# Designing a Minibinder Against a TubC Docking Domain

A phenylalanine lies exposed on the strand surface of this target, with a tyrosine, a threonine and a glutamate close enough for one binder side chain to touch them all. Any protein meant to sit here has to cover that greasy ring and also satisfy the charge beside it.

The target is the TubC N-terminal docking domain-containing protein from Caldalkalibacillus, and the binder is a minibinder of 89 residues. All the structures and outcomes below were computed; none was measured in a laboratory.

Target sequence: MPDVADIIQQYTHMGYVLKTDGFRLGVPKQMPREQAELLFQHKREVIAHLCDRQAKQAGFVIGVPGEIYFATVRRAIGYEMTVYMERQETTWQVWRETYTKGKPTATKDIYKGTSFTTALQKAIRYIQAVRR

Starting binder sequence: MRKSLRELSPEARKIFRRLASGGPPSSFYRDLARALRRIIESGDADDELKESAKEVLEFLEEIEEEAEEEKDRPGFIPASDDYYVFHLN

Co-folded model of the target and the binder:
């Protein structure tokens, strides 16, 4: 079974750009048919790899490949804020969790939408606003 | 409909974050599930920790079940002018 990461890296070096929203995999039509069919056979792993790469580059921890990512925005004694990106049936959901010692843990919705890249951008903007 | 990580207890989410931060998981969460099972089977972990670990493990198992169901579904749709598109459903 070929390593999906190696295959994606090889095709990227050849100039083929793969795309995903976390639910669909876009493969350029100029890619040789046999190669495109190989990616299709492993589409979930390919989608997960593409999402993982973008999230990791943005500073998120991969919780579950292709499904859940998180970043600790602020941590101090008795306090922690974490932003999550979570794939649901039809949408990516971005929400945050705030732990404060002596208080119930609280959550807040940040964004819900169908595109991974948009959800990631919304999560990054929220983190930047909080860290200001 | 799959349960959200948000619906787990705060303690379960904390365990999830700590274990996931310890290293990259595989394309399936086998390494994370293994670490959770070690906690559950440990003689050293207290009951609250074991219960939270069970909660995370059950959650991860639901994700795996959904992923197996998606492998059996066709997801190919006619492409745009420049792209073929495949769906997970």
């Amino acid at each position: 079974m070929p390593d999906v990461a190696d295959i994606i890296q090889q095709y990227t070096h050849m100039g083929y750009v793969l795309k995903t929203d976390g639910f669909r995999l876009g493969v350029p039509k100029q890619m040789p048919r046999e190669q495109a069919e190989l990616l299709f056979q492993h589409k979930r792993e390919v989608i997960a790899h593409l999402c993982d790469r973008q999230a990791k580059q943005a500073g998120f921890v991969i919780g579950v490949p292709g499904e859940i990512y998180f970043a600790t925005v602020r941590r101090a004694i008795g306090y922690e804020m974490t932003v999550y990106m979570e794939r649901q049936e039809t949408t990516w959901q971005v929400w945050r969790e705030t732990y404060t010692k002596g208080k119930p843990t609280a959550t807040k919705d940040i964004y819900k939408g169908t595109s991974f890249t948009t959800a990631l951008q919304k999560a990054i903007r929220y983190i930047q606003a909080v860290r200001r | 409909m799959r349960k959200s990580l948000r619906e787990l207890s705060p303690e379960a989410r904390k365990i999830f974050r700590r274990l996931a931060s310890g290293g990259p998981p595989s394309s399936f969460y086998r390494d994370l599930a293994r670490a959770l099972r070690r906690i559950i089977e440990s003689g050293d972990a207290d009951d609250e920790l074991k219960e939270s670990a069970k909660e995370v493990l059950e959650f991860l198992e639901e994700i795996e079940e959904e992923a197996e169901e998606e492998k059996d579904r066709p997801g190919f749709i006619p492409a745009s002018d420049d792209y073929y598109v495949f769906h997970l459903n």

The phenylalanine is target Phe70, and its neighbors are target Thr82, Tyr84 and Glu97. In the starting model, the binder's first helix lay over them. Its third helix sent Glu70 toward target Arg44 and Arg87, and its C-terminal strand ran alongside target residues Phe23 to Val27. Each mutant was built from the working design and replaced it only if predicted to bind better. Otherwise all its substitutions were dropped.

## The first helix and the strand edge

The first mutant combined arginine 13 to histidine, arginine 17 to serine, phenylalanine 76 to threonine and aspartate 82 to tyrosine — predicted call: worse. On helix 1, Arg13 had paired its charge with target Glu97 and packed against target Trp95; His13 kept only a hydrogen bond to Glu97. Arg17 had covered target Phe70, Thr82 and Tyr84 while also bridging to Glu97, whereas Ser17 touched Phe70 alone. In the loop before the strand, Thr76 all but lost target Phe40, and residue 82 lost its backbone pairing with target Lys29. The whole pose shifted too. Weaker charge pairing at Glu97 probably contributed, though the four changes cannot be separated.

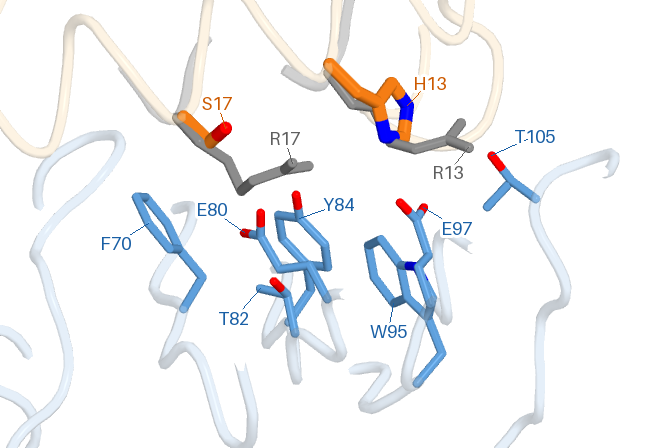
Arginine 17 to serine and arginine 13 to histidine near target Phe70, Tyr84, Trp95 and Glu97, with the old side chains in gray, the new ones in orange and the target's residues in blue. These views use one predicted model apiece and draw its polar contacts as dashes; some don't hold up in repeat predictions, and the text doesn't count them.

The binder bearing arginine 6 to phenylalanine, phenylalanine 16 to isoleucine and alanine 20 to isoleucine was predicted to underperform the working design by a wide margin. Arg6, in the N-terminal loop, had bridged to target Asp109 and packed on target Trp95 and Thr107. Phe16 had filled a patch formed by target Gly63, Val64, Ile68 and Phe70, and Ala20 had rested on Phe70. The model found no reliable arrangement for the mutant, so its new contacts cannot be read. Isoleucine lacks the aromatic ring that Phe16 brought to this patch, which may be part of the problem.

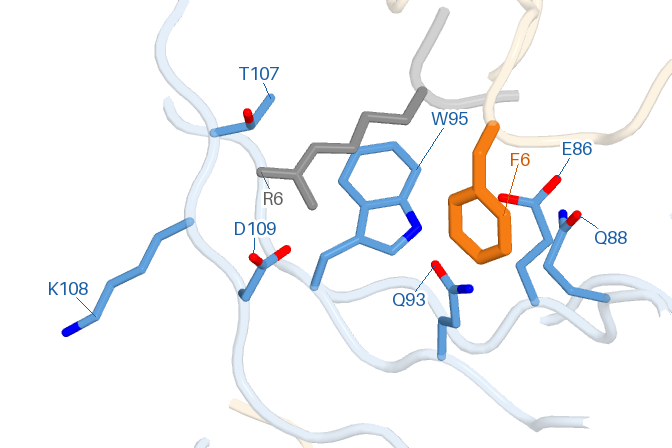
Arginine 6 to phenylalanine, laid onto the earlier design's pose, near target Trp95, Thr107 and Asp109.

Bottom line on arginine 13 to tyrosine, serine 80 to asparagine, phenylalanine 86 to glutamate and leucine 88 to isoleucine: much poorer predicted binding. Tyr13 packed on target Tyr84 but gave up Glu97. Asn80 lost the backbone hydrogen bond that Ser80 had made to target Lys29. In the strand, Glu86 kept its backbone pairing with target Leu25 and gained a salt bridge to target Lys43, yet no longer packed on target Leu25 and Val27. Ile88 held on to target Phe23 and Ile47 but lost target Lys43 and Arg44. A charged side chain in place of a greasy one probably suited Leu25 and Val27 poorly, even with the new salt bridge.

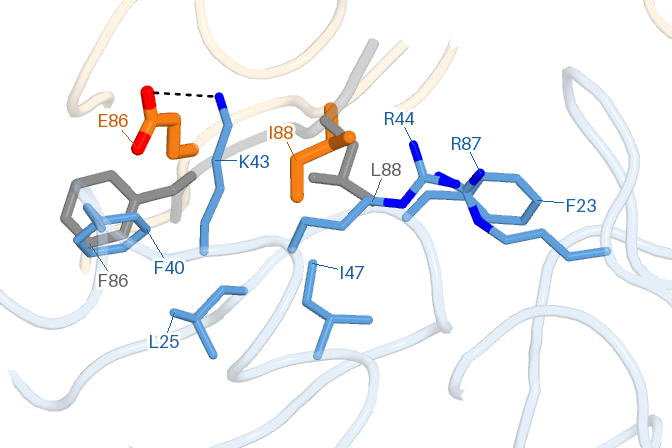
Leucine 88 to isoleucine and phenylalanine 86 to glutamate near target Phe23, Leu25, Phe40, Lys43 and Ile47.

## The N-terminal loop and Glu70

As far as predicted binding goes, arginine 6 to valine, proline 10 to arginine, alanine 20 to tryptophan and glutamate 70 to leucine were, taken together, strongly detrimental. Pro10, at the start of helix 1, had packed on target Thr105, and Ala20 on target Phe70. Glu70, on helix 3, had bridged to target Arg44 and Arg87. No dependable pose emerged for the mutant. Leucine carries no charge to offer those two arginines, a likely cost, but the other three changes may have mattered as much.

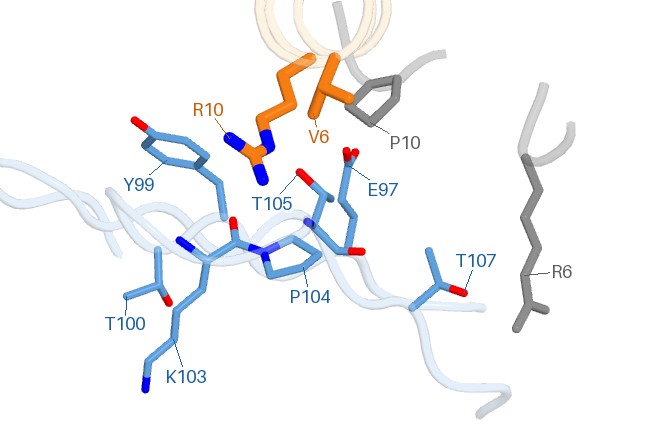
Arginine 6 to valine and proline 10 to arginine, laid onto the earlier design's pose, near target Glu97, Thr105 and Thr107.

The variant with lysine 3 to glutamine, alanine 20 to leucine and aspartate 81 to asparagine was predicted to be a weaker binder than the working design. Gln3 grazed target Glu86 just as Lys3 had, and Asn81 kept the backbone hydrogen bond to target Lys29. Leu20 even added target Gly63 to its packing on Phe70. Elsewhere, the binder's Tyr29 lost target Val64 and its Ile63 lost target Glu67, while Pro24 gained target Ile62 and Pro65. These mixed changes do not clearly explain the decline.

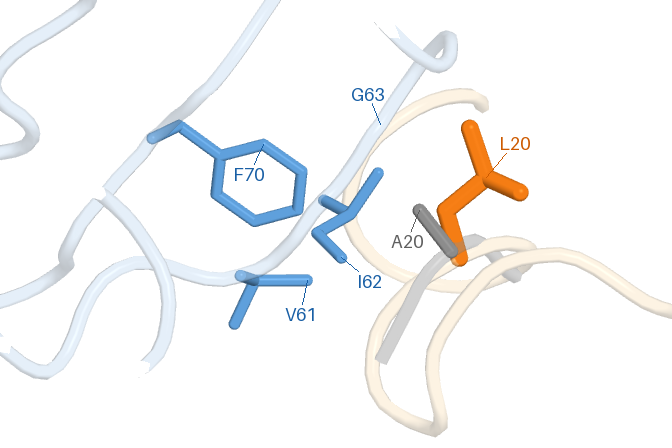
Alanine 20 to leucine near target Ile62, Gly63 and Phe70.

Next came serine 4 to leucine, leucine 5 to lysine, glutamate 70 to methionine and histidine 87 to isoleucine — predicted call: far worse. Ser4 had hydrogen-bonded to target Glu86, and Leu5 had packed on target Ile68 and Tyr84. Glu70 had held its two arginines, and His87 had packed on target Arg24 with a backbone hydrogen bond to target Lys43. The mutant's pose was too uncertain to show what replaced any of this. Lysine is a poor match for the greasy surface under Leu5, a plausible but unproven contributor.

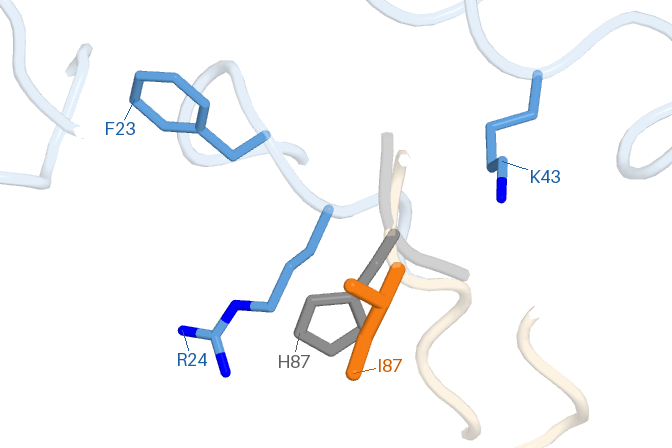
Histidine 87 to isoleucine near target Phe23, Arg24 and Lys43.

## From Glu97 to Lys29

The binder bearing arginine 6 to methionine, arginine 17 to lysine, tyrosine 83 to leucine and valine 85 to isoleucine was predicted to perform like the working design, so none of these was carried forward. Met6 lost the salt bridge to target Asp109 but still packed on Trp95 and Thr107. Lys17 kept its hold on Phe70, Tyr84 and Glu97, and added a salt bridge to target Glu80. Tyr83 had packed on target Lys19, Gly26, Val27 and Pro28; Leu83 instead paired its backbone with Lys29, while Ile85 took over the pairing with Val27 from the binder's Tyr84. Keeping a positive charge at position 17 may have helped balance the losses.

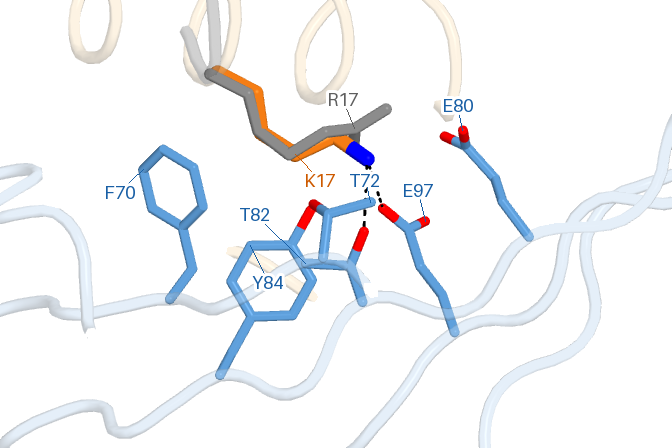
Arginine 17 to lysine near target Phe70, Glu80, Thr82, Tyr84 and Glu97.

Bottom line on arginine 17 to lysine, phenylalanine 59 to leucine, tyrosine 83 to phenylalanine and histidine 87 to glutamine: predicted binding unaffected, and the working design stayed as it was. Lys17 again reached both Glu80 and Glu97. On helix 3, Leu59 only skimmed target Ile68, where Phe59 had packed firmly. Phe83 lost its side-chain hydrogen bond to the backbone of target Val17 but kept its packing, and Gln87 reproduced the contacts of His87. The replacements largely preserved the charge or greasy character of the originals, which fits the level result.

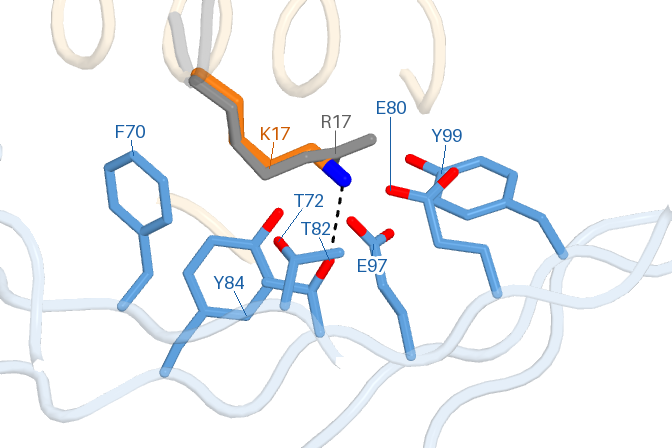
Arginine 17 to lysine, alongside other changes elsewhere, near target Phe70, Glu80, Tyr84 and Glu97.

As far as predicted binding goes, arginine 6 to methionine, proline 74 to serine, valine 85 to glycine and phenylalanine 86 to leucine were neutral as a set, and they were set aside. Met6 again kept Trp95 and Thr107 without the salt bridge. Ser74 lost only a glancing touch on Lys43, and Gly85 barely met the target. Leu86 exchanged its place over Leu25, Val27 and Phe40 for target Lys19, Thr20, Arg24 and Gly26, and its backbone pairing with Leu25 disappeared. Why losses in the strand left the prediction level is not clear from the contacts.

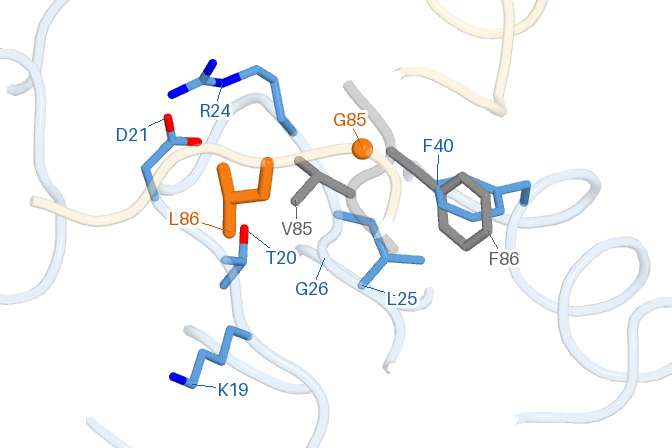
Phenylalanine 86 to leucine and valine 85 to glycine, with the old binder laid onto the new pose, near target Lys19, Arg24, Leu25 and Phe40.

## The C-terminal strand and its surroundings

The variant with alanine 67 to glutamine, aspartate 82 to proline, histidine 87 to valine and asparagine 89 to leucine was predicted to be a stronger binder than the working design. All four substitutions were carried forward. On helix 3, Gln67 still packed on target Arg44 and added a hydrogen bond to target Glu67. Pro82 retained a backbone hydrogen bond to Lys29. The strand's pairing moved along by one residue: Val85, Val87 and Leu89 now paired with target Val27, Leu25 and Phe23. Asn89 had made no lasting contact, but Leu89 packed on Phe23, Lys43, Arg44 and Ile47. The added greasy contact at the chain's end probably helped, although the gain belongs to the set.

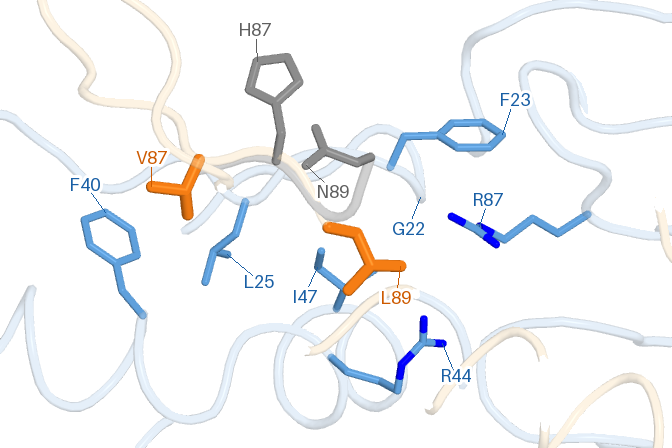
Histidine 87 to valine and asparagine 89 to leucine near target Phe23, Leu25, Phe40, Arg44 and Ile47.

Phenylalanine 16 to isoleucine, glutamine 67 to threonine and valine 85 to leucine followed — predicted call: worse. Ile16 had no lasting contact where Phe16 had covered Gly63, Val64, Ile68 and Phe70. Thr67 stayed on Arg44 but lost the hydrogen bond to Glu67. Leu85 lost both the backbone pairing with Val27 and the packing on Lys29 and Phe40. Losing the aromatic ring at position 16 is one likely cause, alongside the disturbed strand.

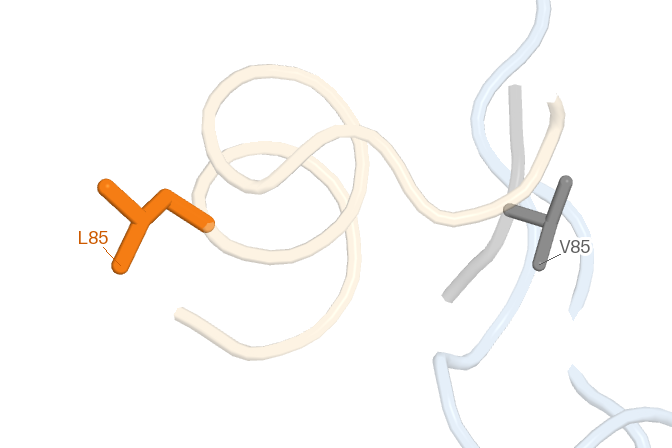
Valine 85 to leucine, with the old binder laid onto the new pose and no target residue close enough to be drawn.

The binder bearing serine 4 to arginine, phenylalanine 28 to lysine, phenylalanine 59 to glutamate and valine 85 to isoleucine was predicted to underperform the working design. Arg4 left Glu86 for target Gln88 and Gln93. Lys28, on helix 2, made only a passing contact, as Phe28 had. Ile85 preserved everything Val85 had done. Glu59, however, gave up the packing on Ile68 and sat near target Glu86. Two like charges in proximity should repel, which probably counted against the mutant.

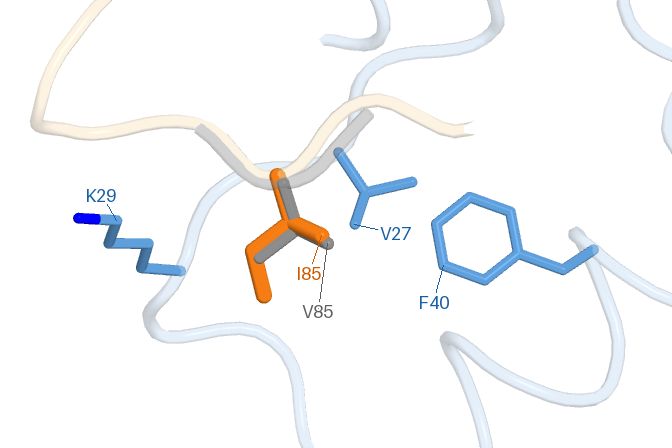
Valine 85 to isoleucine near target Val27, Lys29 and Phe40.

## The two ends of the binder and the helix between

Bottom line on arginine 13 to methionine, arginine 17 to asparagine, leucine 60 to methionine and valine 85 to histidine: poorer predicted binding. Met13 packed on Tyr84 and let go of Trp95 and Glu97. Asn17 kept Phe70 and a hydrogen bond to Tyr84, but not the salt bridge. Met60, on helix 3, gained packing on Val64, and His85 kept its backbone pairing while losing Phe40. With both arginines gone, nothing at these two positions answered the charge of Glu97, a reasonable explanation for the drop.

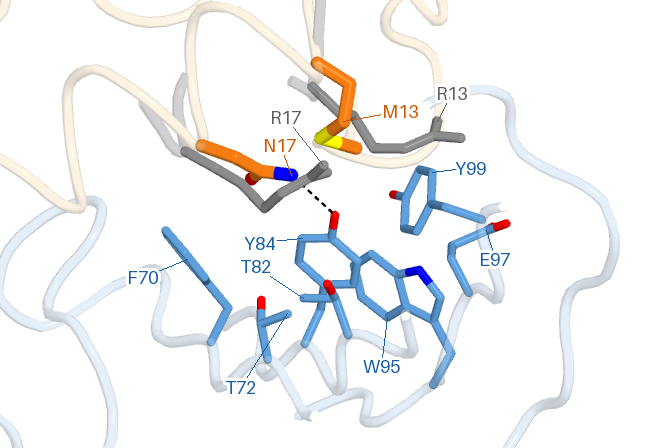
Arginine 17 to asparagine and arginine 13 to methionine near target Phe70, Tyr84, Trp95 and Glu97.

As far as predicted binding goes, arginine 2 to tryptophan, lysine 3 to proline and leucine 89 to glutamate were detrimental in combination. Arg2 had bridged to target Glu67 and hydrogen-bonded to the backbone of Arg87; Trp2 packed on target Gln88 and Glu89 instead. Pro3 gained a backbone hydrogen bond to Gln88. Glu89 lost every lasting contact, including the backbone pairing with Phe23. A charged glutamate is a poor substitute for leucine beside Phe23 and Ile47, though the loss at Arg2 may have contributed as well.

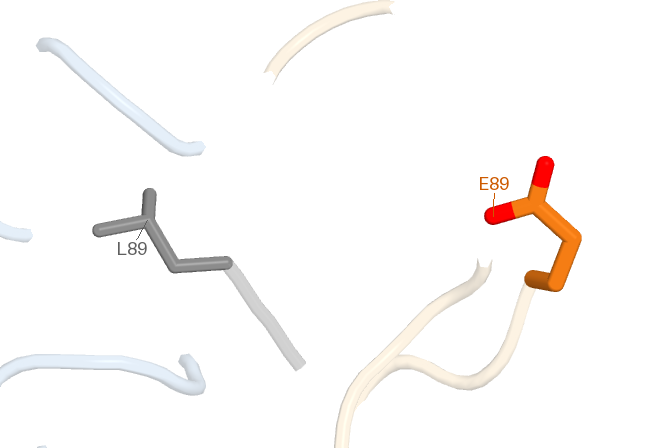
Leucine 89 to glutamate, with the old binder laid onto the new pose and no target residue close enough to be drawn.

The variant with proline 24 to glutamine, glutamate 66 to glutamine and phenylalanine 86 to tryptophan was predicted to be a stronger binder than the working design, and all three substitutions were adopted. Gln24 made no lasting contact, as before, and Gln66 merely brushed target Glu89. In the strand, Phe86 had packed on Arg24 and Gly26; Trp86 covered those and also reached Lys19 and Leu25. The binder's Arg2 added a salt bridge to Glu86. Tryptophan's larger aromatic surface offers a plausible reason for the gain, but no mutant tested it alone.

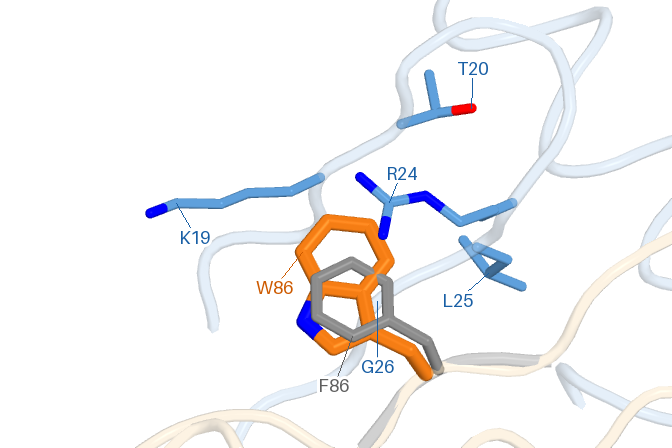
Phenylalanine 86 to tryptophan near target Lys19, Arg24, Leu25 and Gly26.

## Around Phe70 and Val17

Arginine 6 to serine, phenylalanine 16 to isoleucine, arginine 17 to leucine and leucine 32 to asparagine were combined next — predicted call: worse. Ser6 stayed on Trp95 but lost the salt bridge to Asp109. Ile16 once more found no lasting contact. Leu17 still covered Phe70 but lost Thr82, Tyr84 and Glu97, and Asn32, on helix 2, lost a faint touch on Gly63. Leucine is greasy enough for Phe70 but has no charge for Glu97, which probably explains part of the result.

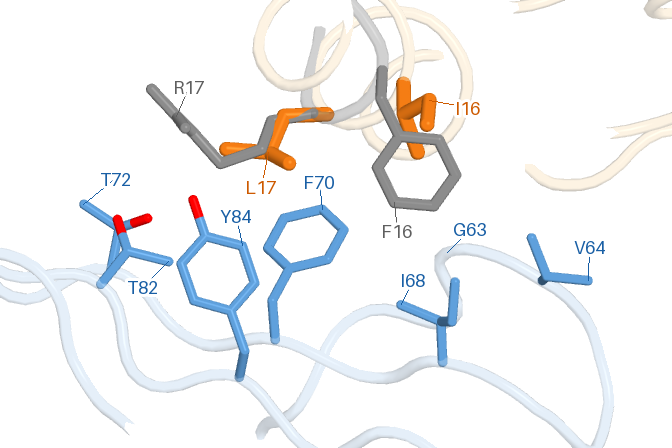
Arginine 17 to leucine and phenylalanine 16 to isoleucine near target Val64, Ile68, Phe70 and Tyr84.

The binder bearing leucine 5 to lysine, glutamate 70 to aspartate and tyrosine 84 to arginine was predicted to underperform the working design by a wide margin. Leu5 had packed on Ile68, Tyr84 and Trp95, and Glu70 had bridged to Arg44 and Arg87. Tyr84 had packed on Val17, Lys19, Gly26, Val27 and Pro28, with a side-chain hydrogen bond to the backbone of Val17. The mutant gave no trustworthy pose. Arginine would bring a positive charge close to Lys19, a likely but untested source of trouble.

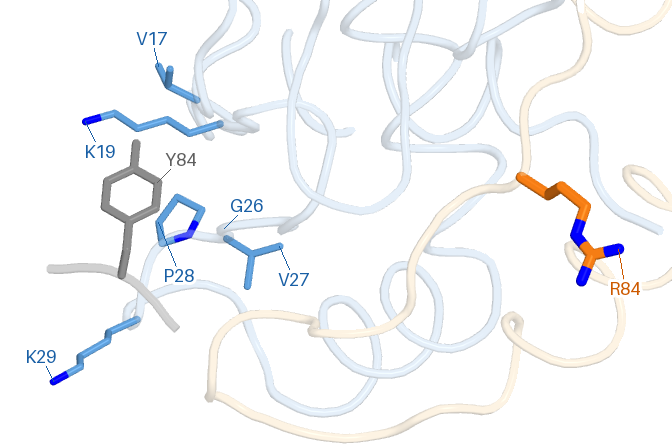
Tyrosine 84 to arginine, laid onto the earlier design's pose, near target Val17, Lys19, Val27 and Pro28.

The best design overall was therefore the one that gained Gln24, Gln66 and Trp86 on top of Gln67, Pro82, Val87 and Leu89. It was predicted to bind better than the starting design.

Final binder sequence: MRKSLRELSPEARKIFRRLASGGQPSSFYRDLARALRRIIESGDADDELKESAKEVLEFLEEIEEQQEEEKDRPGFIPASDPYYVWVLL

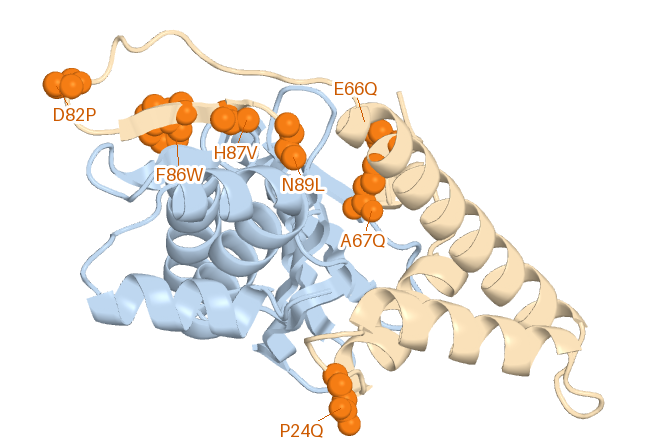
The whole final complex, with the target in pale blue, the binder in pale orange and the side chains that differ from the start as orange spheres.

## What this target wants from a binder

The predictions favor a long, positively charged side chain at binder position 17, where it can cover target Phe70 and reach Glu97. Lysine appeared only in mutants that held level, while serine, asparagine and leucine all appeared in weaker ones. Arginine is also the safer choice at position 13. Position 6 is more forgiving: methionine was tolerated there without the salt bridge to Asp109.

Position 16 appears to need phenylalanine, since isoleucine accompanied a decline each time and lost the patch whenever its contacts could be read. Alanine 20 is best left small, though the reason is unclear. Leucine 5 should stay greasy and glutamate 70 should stay as it is; every replacement tried at either came in a mutant predicted to be far worse, always with other changes.

Along the C-terminal strand, the predictions favor valine at 87, leucine at 89 and a broad aromatic at 86, with tyrosine kept at 84. Position 85 gave mixed results and supports no firm rule. What to avoid is clearer: acidic side chains at 59, near target Glu86, or at 86 and 89, where the neighboring surface is largely greasy. Because substitutions were always tested in groups, these are preferences to build on, not isolated effects.